The target is a TusA-related sulfurtransferase from Proteinivoraceae.

Target sequence: MRKLDARGLACPEPLLMFKRELDLGGSFQLTVDSNVAKENISRFCNSKGVKYQLEEEGAEYTFKVGS

Starting antibody Fv, with the heavy chain (HC) and light chain (LC) each numbered sequentially: VH: QVQLVQSGAEVKKPGSSVKVSCKASGGTLSDAIIGWVRQAPGQGLEWVGSVLIRLNRANYARKFQGRVTITADKSSNIAYMELTSLRFEDTAVYYCARGEHSETDGVIRYSVYALAVWGQGTTVTVSS VL: QSALTQPPSASGSPGQSVTISCTGTYNDKRFVSRVSWYQQHAGKVPKLMIFEANKRPSGVPDRFSGSKSGNTASLTVSGLQAEDEADYYCSSVDSEKSEIVFGGGTKLTVL

Computed backbone of the complex, before any changes:
Amino acid sequence: MRKLDARGLACPEPLLMFKRELDLGGSFQLTVDSNVAKENISRFCNSKGVKYQLEEEGAEYTFKVGS
Amino acid sequence: QVQLVQSGAEVKKPGSSVKVSCKASGGTLSDAIIGWVRQAPGQGLEWVGSVLIRLNRANYARKFQGRVTITADKSSNIAYMELTSLRFEDTAVYYCARGEHSETDGVIRYSVYALAVWGQGTTVTVSS
Amino acid sequence: QSALTQPPSASGSPGQSVTISCTGTYNDKRFVSRVSWYQQHAGKVPKLMIFEANKRPSGVPDRFSGSKSGNTASLTVSGLQAEDEADYYCSSVDSEKSEIVFGGGTKLTVL
Repeated sequence: MRKLDARGLACPEPLLMFKRELDLGGSFQLTVDSNVAKENISRFCNSKGVKYQLEEEGAEYTFKVGS
Repeated sequence: QVQLVQSGAEVKKPGSSVKVSCKASGGTLSDAIIGWVRQAPGQGLEWVGSVLIRLNRANYARKFQGRVTITADKSSNIAYMELTSLRFEDTAVYYCARGEHSETDGVIRYSVYALAVWGQGTTVTVSS
Repeated sequence: QSALTQPPSASGSPGQSVTISCTGTYNDKRFVSRVSWYQQHAGKVPKLMIFEANKRPSGVPDRFSGSKSGNTASLTVSGLQAEDEADYYCSSVDSEKSEIVFGGGTKLTVL
């Protein structure tokens, strides 16, 4: 599983990373550390029917896709 | 182990351009953020810009906006920084550096804020 | 204007502990949690000593430690040795601008 770290990146970079990894296919996870980034990725996934798991640890949010 | 090897020293005239290369060996650039940091003689470290290679997106410090271009060629494992309209105050050592985490289980995480691997530096001297 | 403020110098005798501060001016609470520390000996390239405020890369002695409190990150060098004499830089990320920020550096002298 690919593990990507998008903490510290400003909008729209975390969502763009997520979209690119989704387009590559297979399983991956992506970690963000802002509520805005978390909400943007969640809205994208919900609107496109992308299945994901979301884990929260402290102020960090990890999206897991494809596993 | 990833290593970064930079191109050699350059002497340039004011108003000209310089393009510094940074080649990765022992690994690939495709999963990295490559930052460029400079240090003028007797001065501290100053961030110039970075490229998030996965997105092919660069970010530049405001003072360099319009004069700097940071790119990468994934097939050759080389990143570049080009600085144009050179001024006397651009005289510095220019470092490339790669963001990554060291983890005990061997998983590498790339991070914009932890520059774990540094090139040897490229001295750029601007003089007339 | 630097977003990270360090004292310009610090000193200690061999065997003592020295703490170097790095104070942020941003309102991003995670700014301090993203602090990295770099050691630079004269004429050498910087070396990552601490990342994510308190994590050590492999090969960095455990006498180098990092901590955070409020808007301040700190590097503590315990059991000070002559080879610890160097410049130390803190760094973090401004997440609103996707910018890496360096402090002005601290020259550590071993007396």

All structures and binding outcomes here are computed predictions, not measurements.

The first variant combines HC R54Y, HC L55F and LC S98T. In CDR-H2, HC Arg54 forms a salt bridge with target Glu21 and a backbone hydrogen bond with Arg20, while HC Leu55 rests on target Leu16 and Met17. LC Ser98 hydrogen-bonds to the target's Ala10 backbone. Think of this trio as a predicted downgrade to binding. No reliable pose emerges, so the cause is unclear, and the starting design remains the current lead.

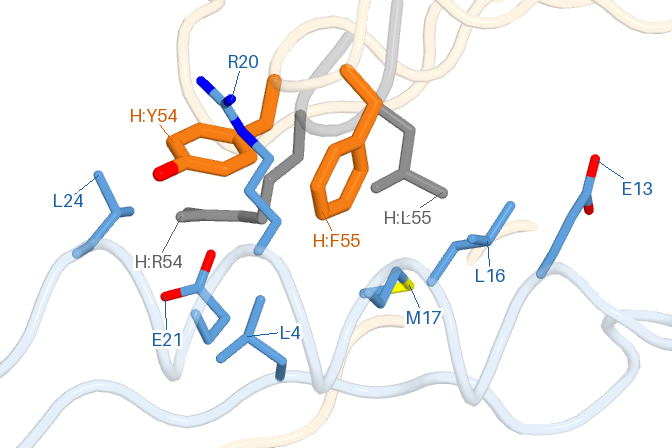
HC R54Y and L55F overlaid on the earlier pose near target Leu16, Met17, Arg20 and Glu21, with old side chains gray, new ones orange and target residues blue. These views use one predicted model apiece and draw its polar contacts as dashes; the text follows the consensus of the predictions, so the two can differ.

HC R57G replaces a CDR-H2 arginine that lies against target Glu13 and Leu16 and pairs with Glu13's charge. All told, the R57G variant is predicted to bind much more weakly. Its pose is uncertain, but glycine offers no side chain to cover this helix and may also loosen the loop.

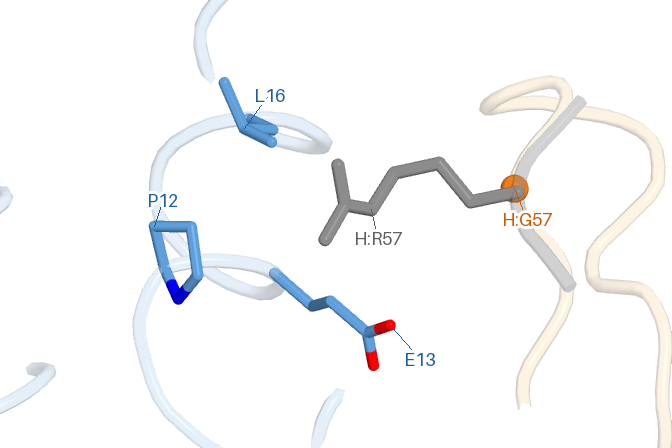
HC R57G overlaid on the earlier pose, beside target Pro12, Glu13 and Leu16.

Next come HC R54M, HC R57H and LC S95Q. The two arginines form the salt bridges to target Glu21 and Glu13, and LC Ser95 in CDR-L3 touches target Gly8. Introduced into the binder, these edits improve predicted affinity, and this variant becomes the current lead.

HC Met54 lies on target Met17 and Arg20, and HC His57 on Pro12, Glu13 and Leu16. LC Gln95 keeps the Gly8 contact and adds hydrogen bonds to target Asp33 and the Leu9 backbone. Close packing and the glutamine's reach plausibly outweigh the lost salt bridges, including one from LC Glu52 to target Arg7, though the credit can't be divided here.

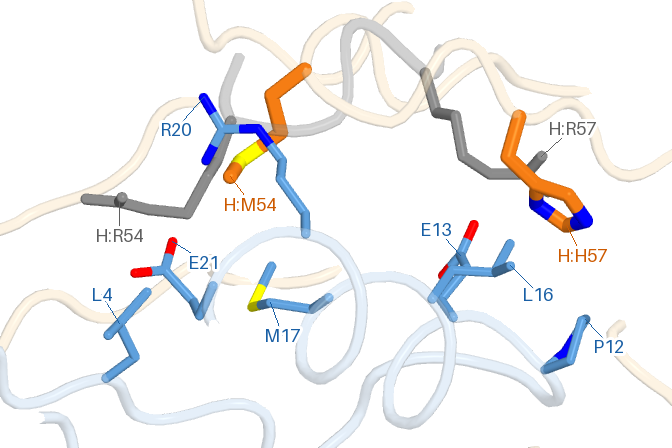
HC R54M and R57H with target Pro12, Glu13, Leu16, Met17, Arg20 and Glu21.

HC L52F changes a CDR-H2 leucine that, in the current lead, contacts only target Glu13. Think of L52F as a predicted upgrade to binding, and it is carried forward. The phenyl ring spans target Leu9, Glu13 and Met17, and HC Tyr113 now also leans on Glu13. Although neighboring CDR-H2 residues give up some contacts, the ring probably fills the greasy space between Leu9 and Met17 better.

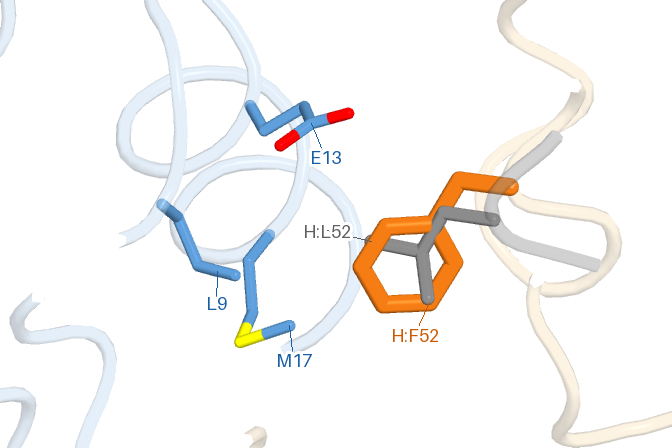
HC L52F among target Leu9, Glu13 and Met17.

The next variant carries HC N59F, HC Y113M and LC Q95Y. HC Asn59 and HC Tyr113 both hydrogen-bond to target Glu13, and the tyrosine also covers Leu9. LC Gln95 engages the target's Gly8 to Cys11 loop and Asp33. All told, this variant binds far more weakly in the prediction.

HC Phe59 only leans on Glu13, HC Met113 has no lasting contact, and LC Tyr95 keeps Gly8 and Asp33 but loses the bonds to the loop's backbone. HC His57 picks up a hydrogen bond to Glu13, apparently too little to replace the dismantled polar network.

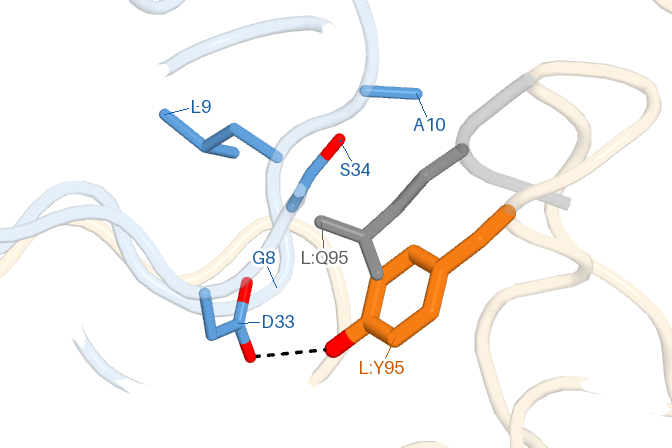
LC Q95Y beside target Gly8, Leu9, Ala10 and Asp33.

Another variant brings together HC M54R, HC Y113R and LC R30K. HC Met54 rests on target Arg20, HC Tyr113 on Leu9 and Glu13, and LC Arg30 in CDR-L1 on Asp33. Introduced into the binder, the set compromises predicted affinity.

HC Arg54 and HC Arg113 form salt bridges with target Glu21 and Glu13, and LC Lys30 stays on Asp33. However, HC Arg54 also sits near the positive Arg20, the tyrosine's packing is gone, and LC Gln95 loses part of its hold. The new charge pairs seem not to cover those costs.

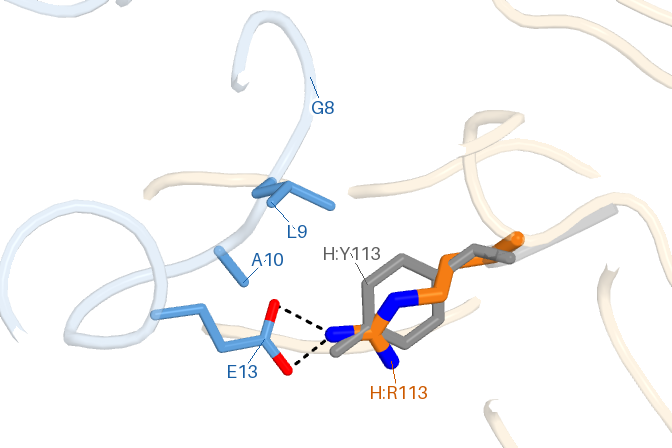
HC Y113R near target Leu9 and Glu13.

Now take HC H57N, HC Y110F and LC E96T. HC His57 covers target Pro12 and Leu16. HC Tyr110 in CDR-H3 lies against Leu4 and Met17 and pairs with the Asp5 backbone, while LC Glu96 just grazes Val36. Think of these edits as a large predicted downgrade.

HC Asn57 keeps only Leu16, HC Phe110 keeps only Met17, and LC Thr96 makes no stable contact. Reduced packing and the lost backbone bond are likely culprits, though no edit is isolated.

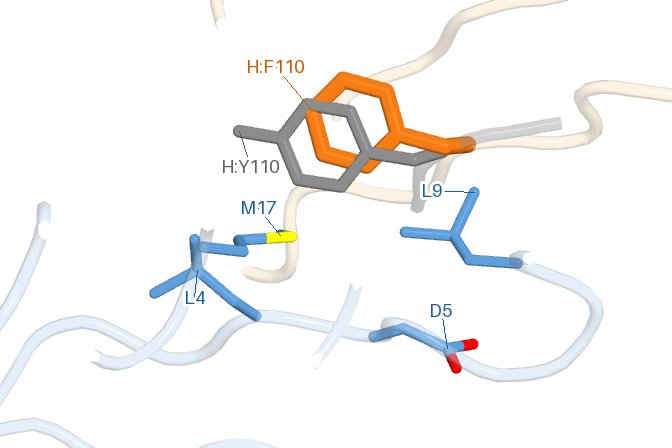
HC Y110F with target Leu4, Asp5, Leu9 and Met17.

HC I108V, HC Y110I and LC V93Q follow. HC Ile108 makes backbone hydrogen bonds with Lys3 and Asp5 of a target strand, HC Tyr110 continues that pairing and contacts Leu4 and Met17, and LC Val93 brushes Gly8 and Ala10. All told, the variant is expected to bind much more weakly.

HC Val108 preserves its bonds and LC Gln93 gains one to the Gly8 backbone, but HC Ile110 only skims the target. HC Phe52 also loses Met17, and HC Tyr113 loses Glu13. A shorter, branched side chain at HC 110 may fail to support the surrounding cluster.

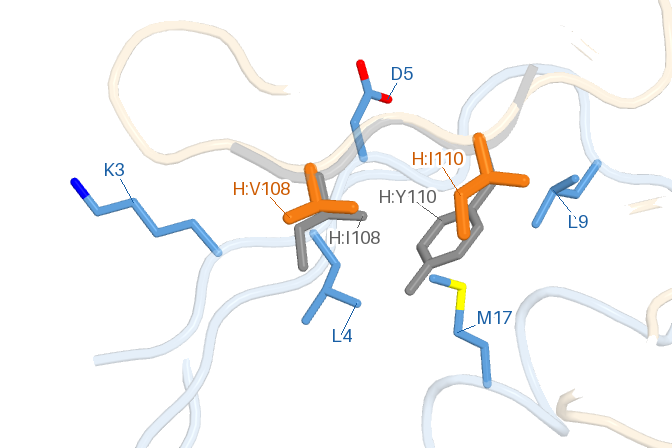
HC Y110I and I108V along target Lys3, Leu4 and Asp5, with Leu9 and Met17.

HC R109P replaces a CDR-H3 arginine that forms a salt bridge with target Asp5 while sitting near the like-charged Arg7. Introduced into the binder, R109P severely compromises predicted affinity. There is no trustworthy pose to inspect. Proline removes the charge and restricts the backbone between two strand-pairing residues, and either could explain the drop.

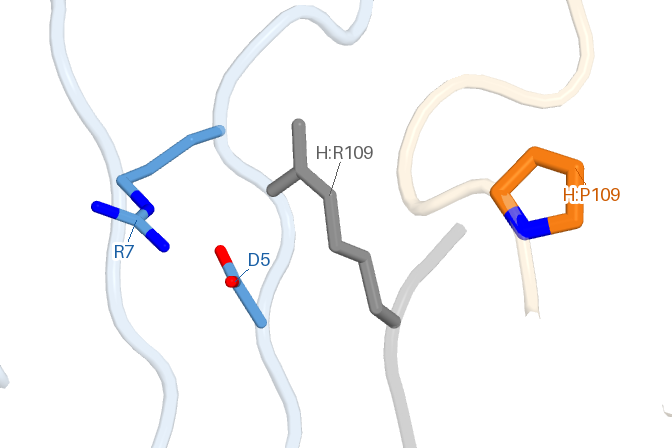
HC R109P overlaid on the earlier pose, near target Asp5 and Arg7.

Next are HC F52W, HC I108L and LC S98K. HC Phe52 spans target Leu9, Glu13 and Met17, HC Ile108 pairs with the strand, and LC Ser98 bonds to the Cys11 backbone. Think of the combination as a downgrade to modelled binding.

All three replacements keep those contacts, and LC Lys98 adds packing on Ala10 and Cys11. Yet HC Tyr113 loses its packing on Glu13, and LC Gln95 loses Ala10 and Cys11, so the added bulk may displace neighbors.

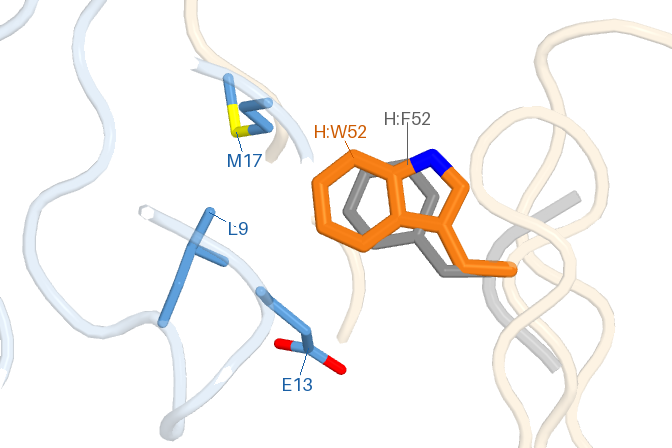
HC F52W against target Leu9, Glu13 and Met17.

HC I108Q, HC R109Y and HC Y110W rewrite the stretch that pairs with target Lys3 and Asp5, supplies the Asp5 salt bridge and covers Leu4 and Met17. All told, this variant is computed to bind far more weakly. It cannot be placed with confidence, so a disrupted strand pairing is only a guess.

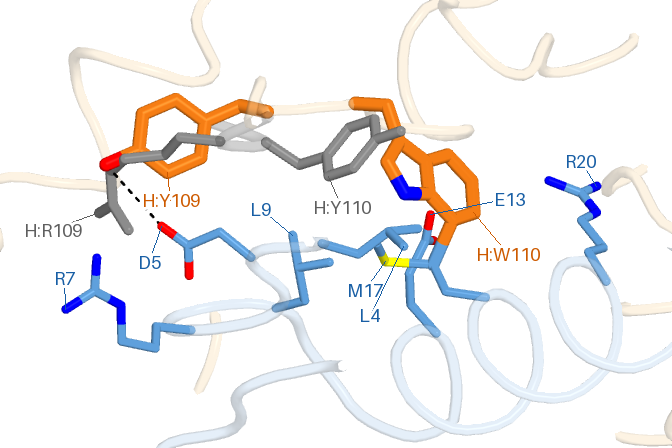
HC Y110W and R109Y near target Leu4, Asp5, Arg7 and Met17.

HC H57R restores the original arginine in place of the histidine on target Pro12 and Leu16. Introduced into the binder, H57R lowers predicted affinity. Arginine touches the same residues without recovering its Glu13 salt bridge. A compact ring probably suits this nonpolar spot better than a flexible, unpaired charge.

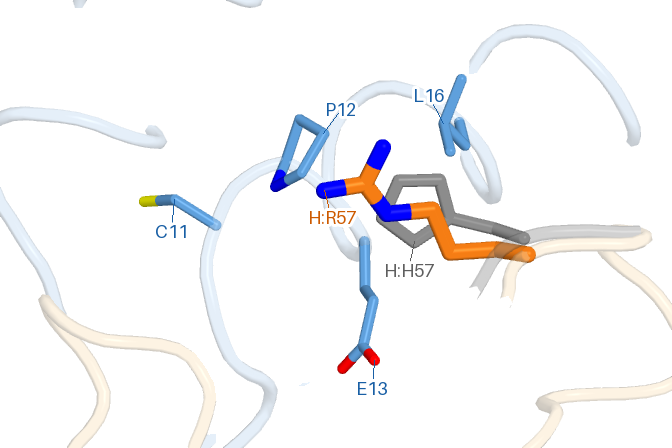
HC H57R beside target Pro12, Glu13 and Leu16.

HC I108H alters a residue whose contacts with target Lys3 and Asp5 run through its backbone. Think of I108H as a predicted step down in binding. Those bonds survive, but HC Tyr113 loses its packing on Glu13, as does LC Gln95 on Ala10. Isoleucine's preference for extended backbones may help position the loop, though the contacts don't establish that.

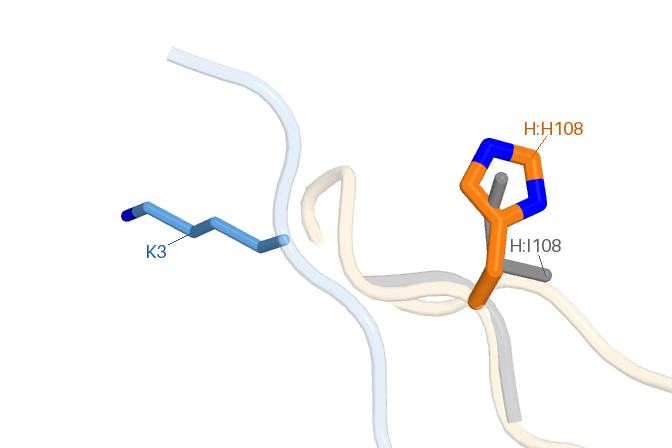
HC I108H next to target Lys3.

Then come HC I108Y, HC Y113N and LC R30F, replacing the strand-pairing isoleucine, the tyrosine on target Leu9 and Glu13, and the arginine on Asp33. All told, the variant is predicted to bind more weakly.

HC Tyr108 keeps the backbone bonds, and LC Phe30 spreads across target Asp33, Ala59 and Glu60, but HC Asn113 has no persistent contact. Losing the tyrosine at HC 113 is a plausible cause, although the other edits may contribute.

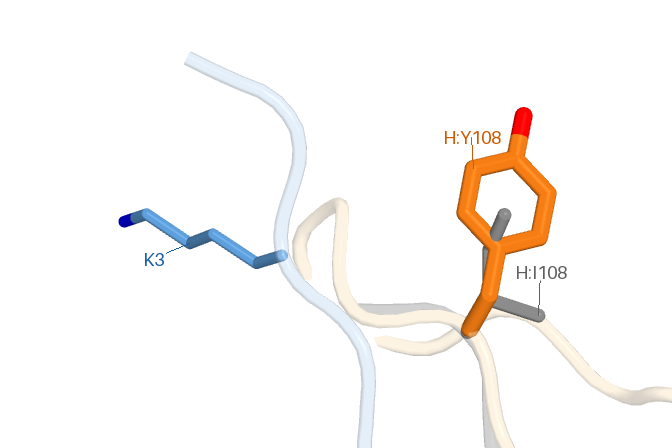
HC I108Y next to target Lys3.

HC H101P changes a CDR-H3 histidine that makes no steady contact with the target. Introduced into the binder, H101P greatly improves predicted affinity, making this the current lead.

The proline has no steady contact either. Elsewhere, LC Arg34 shifts its packing from target Gly8 to Arg7, and LC Val93 takes over Ala10 from LC Gln95. These small shifts don't explain the gain. Proline may instead stiffen the long loop in a shape suited to the target.

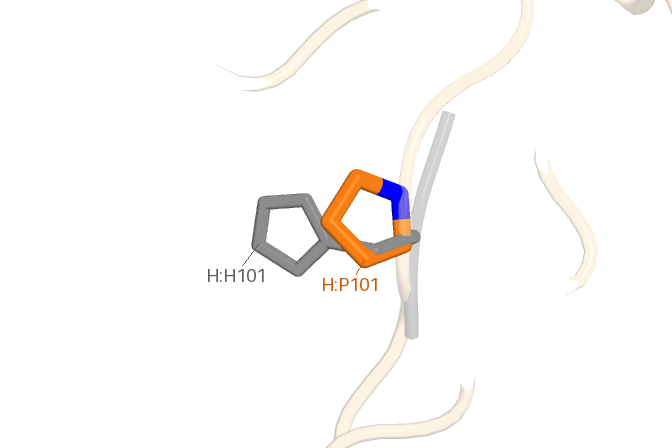
HC H101P, with no target residue close enough to be drawn.

HC L55F, now on its own, replaces the leucine lying on target Glu13, Leu16 and Met17. Think of L55F as a predicted downgrade. The ring trades Glu13 for Arg20, and HC Phe52 loses Met17, suggesting that a second ring crowds this part of the helix.

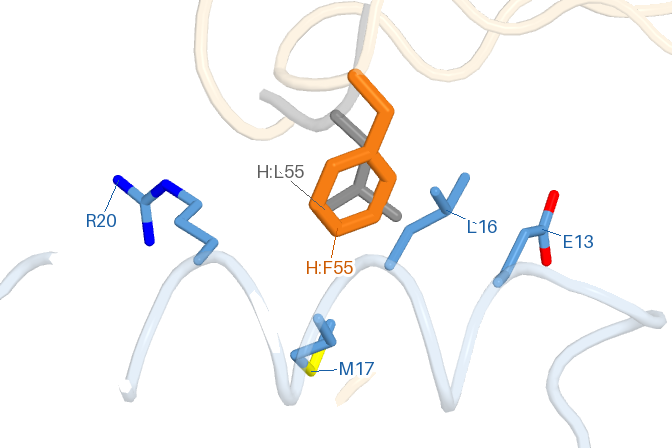
HC L55F with target Glu13, Leu16, Met17 and Arg20.

The best design overall carries HC L52F, R54M, R57H and H101P plus LC S95Q. It has a confidently modelled interface and is predicted to bind far better than the start.

Final sequence: VH: QVQLVQSGAEVKKPGSSVKVSCKASGGTLSDAIIGWVRQAPGQGLEWVGSVFIMLNHANYARKFQGRVTITADKSSNIAYMELTSLRFEDTAVYYCARGEPSETDGVIRYSVYALAVWGQGTTVTVSS VL: QSALTQPPSASGSPGQSVTISCTGTYNDKRFVSRVSWYQQHAGKVPKLMIFEANKRPSGVPDRFSGSKSGNTASLTVSGLQAEDEADYYCSSVDQEKSEIVFGGGTKLTVL

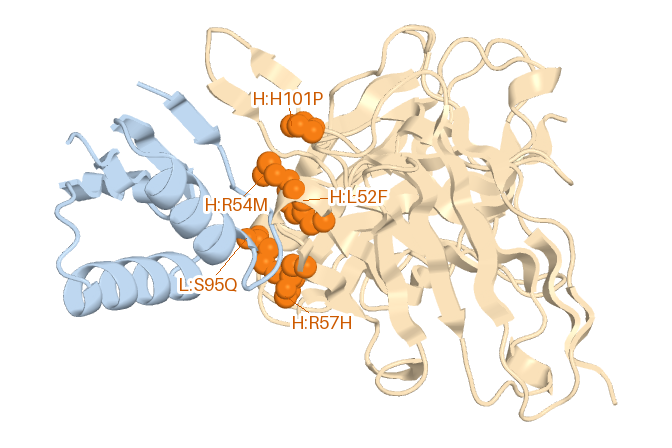
The whole final complex, with the target pale blue, the binder pale orange and side chains that differ from the start as orange spheres.

Against this target, the predictions favor well-fitted packing on the helix bearing Glu13, Leu16 and Met17: phenylalanine at HC 52, leucine at HC 55 and histidine at HC 57. Methionine at HC 54 fits this picture but is never tested alone. Target Glu13 takes hydrogen bonds from HC Asn59 and HC Tyr113, whose ring also covers Leu9.

Along the target's Lys3 to Asp5 strand, they favor an extended CDR-H3, with isoleucine at HC 108, arginine at HC 109 for Asp5 and tyrosine at HC 110 for Leu4 and Met17, supported by proline at HC 101. The target's Gly8 to Cys11 loop and Asp33 suit polar partners such as LC Gln95, Ser98, Arg30 and Arg34.

They disfavor glycine at HC 57, phenylalanine at HC 55, proline within the paired stretch, and trading good packing for extra salt bridges. Every variant replacing HC Tyr110 or Tyr113 also has weaker predicted binding, though always alongside other edits, so both are best kept.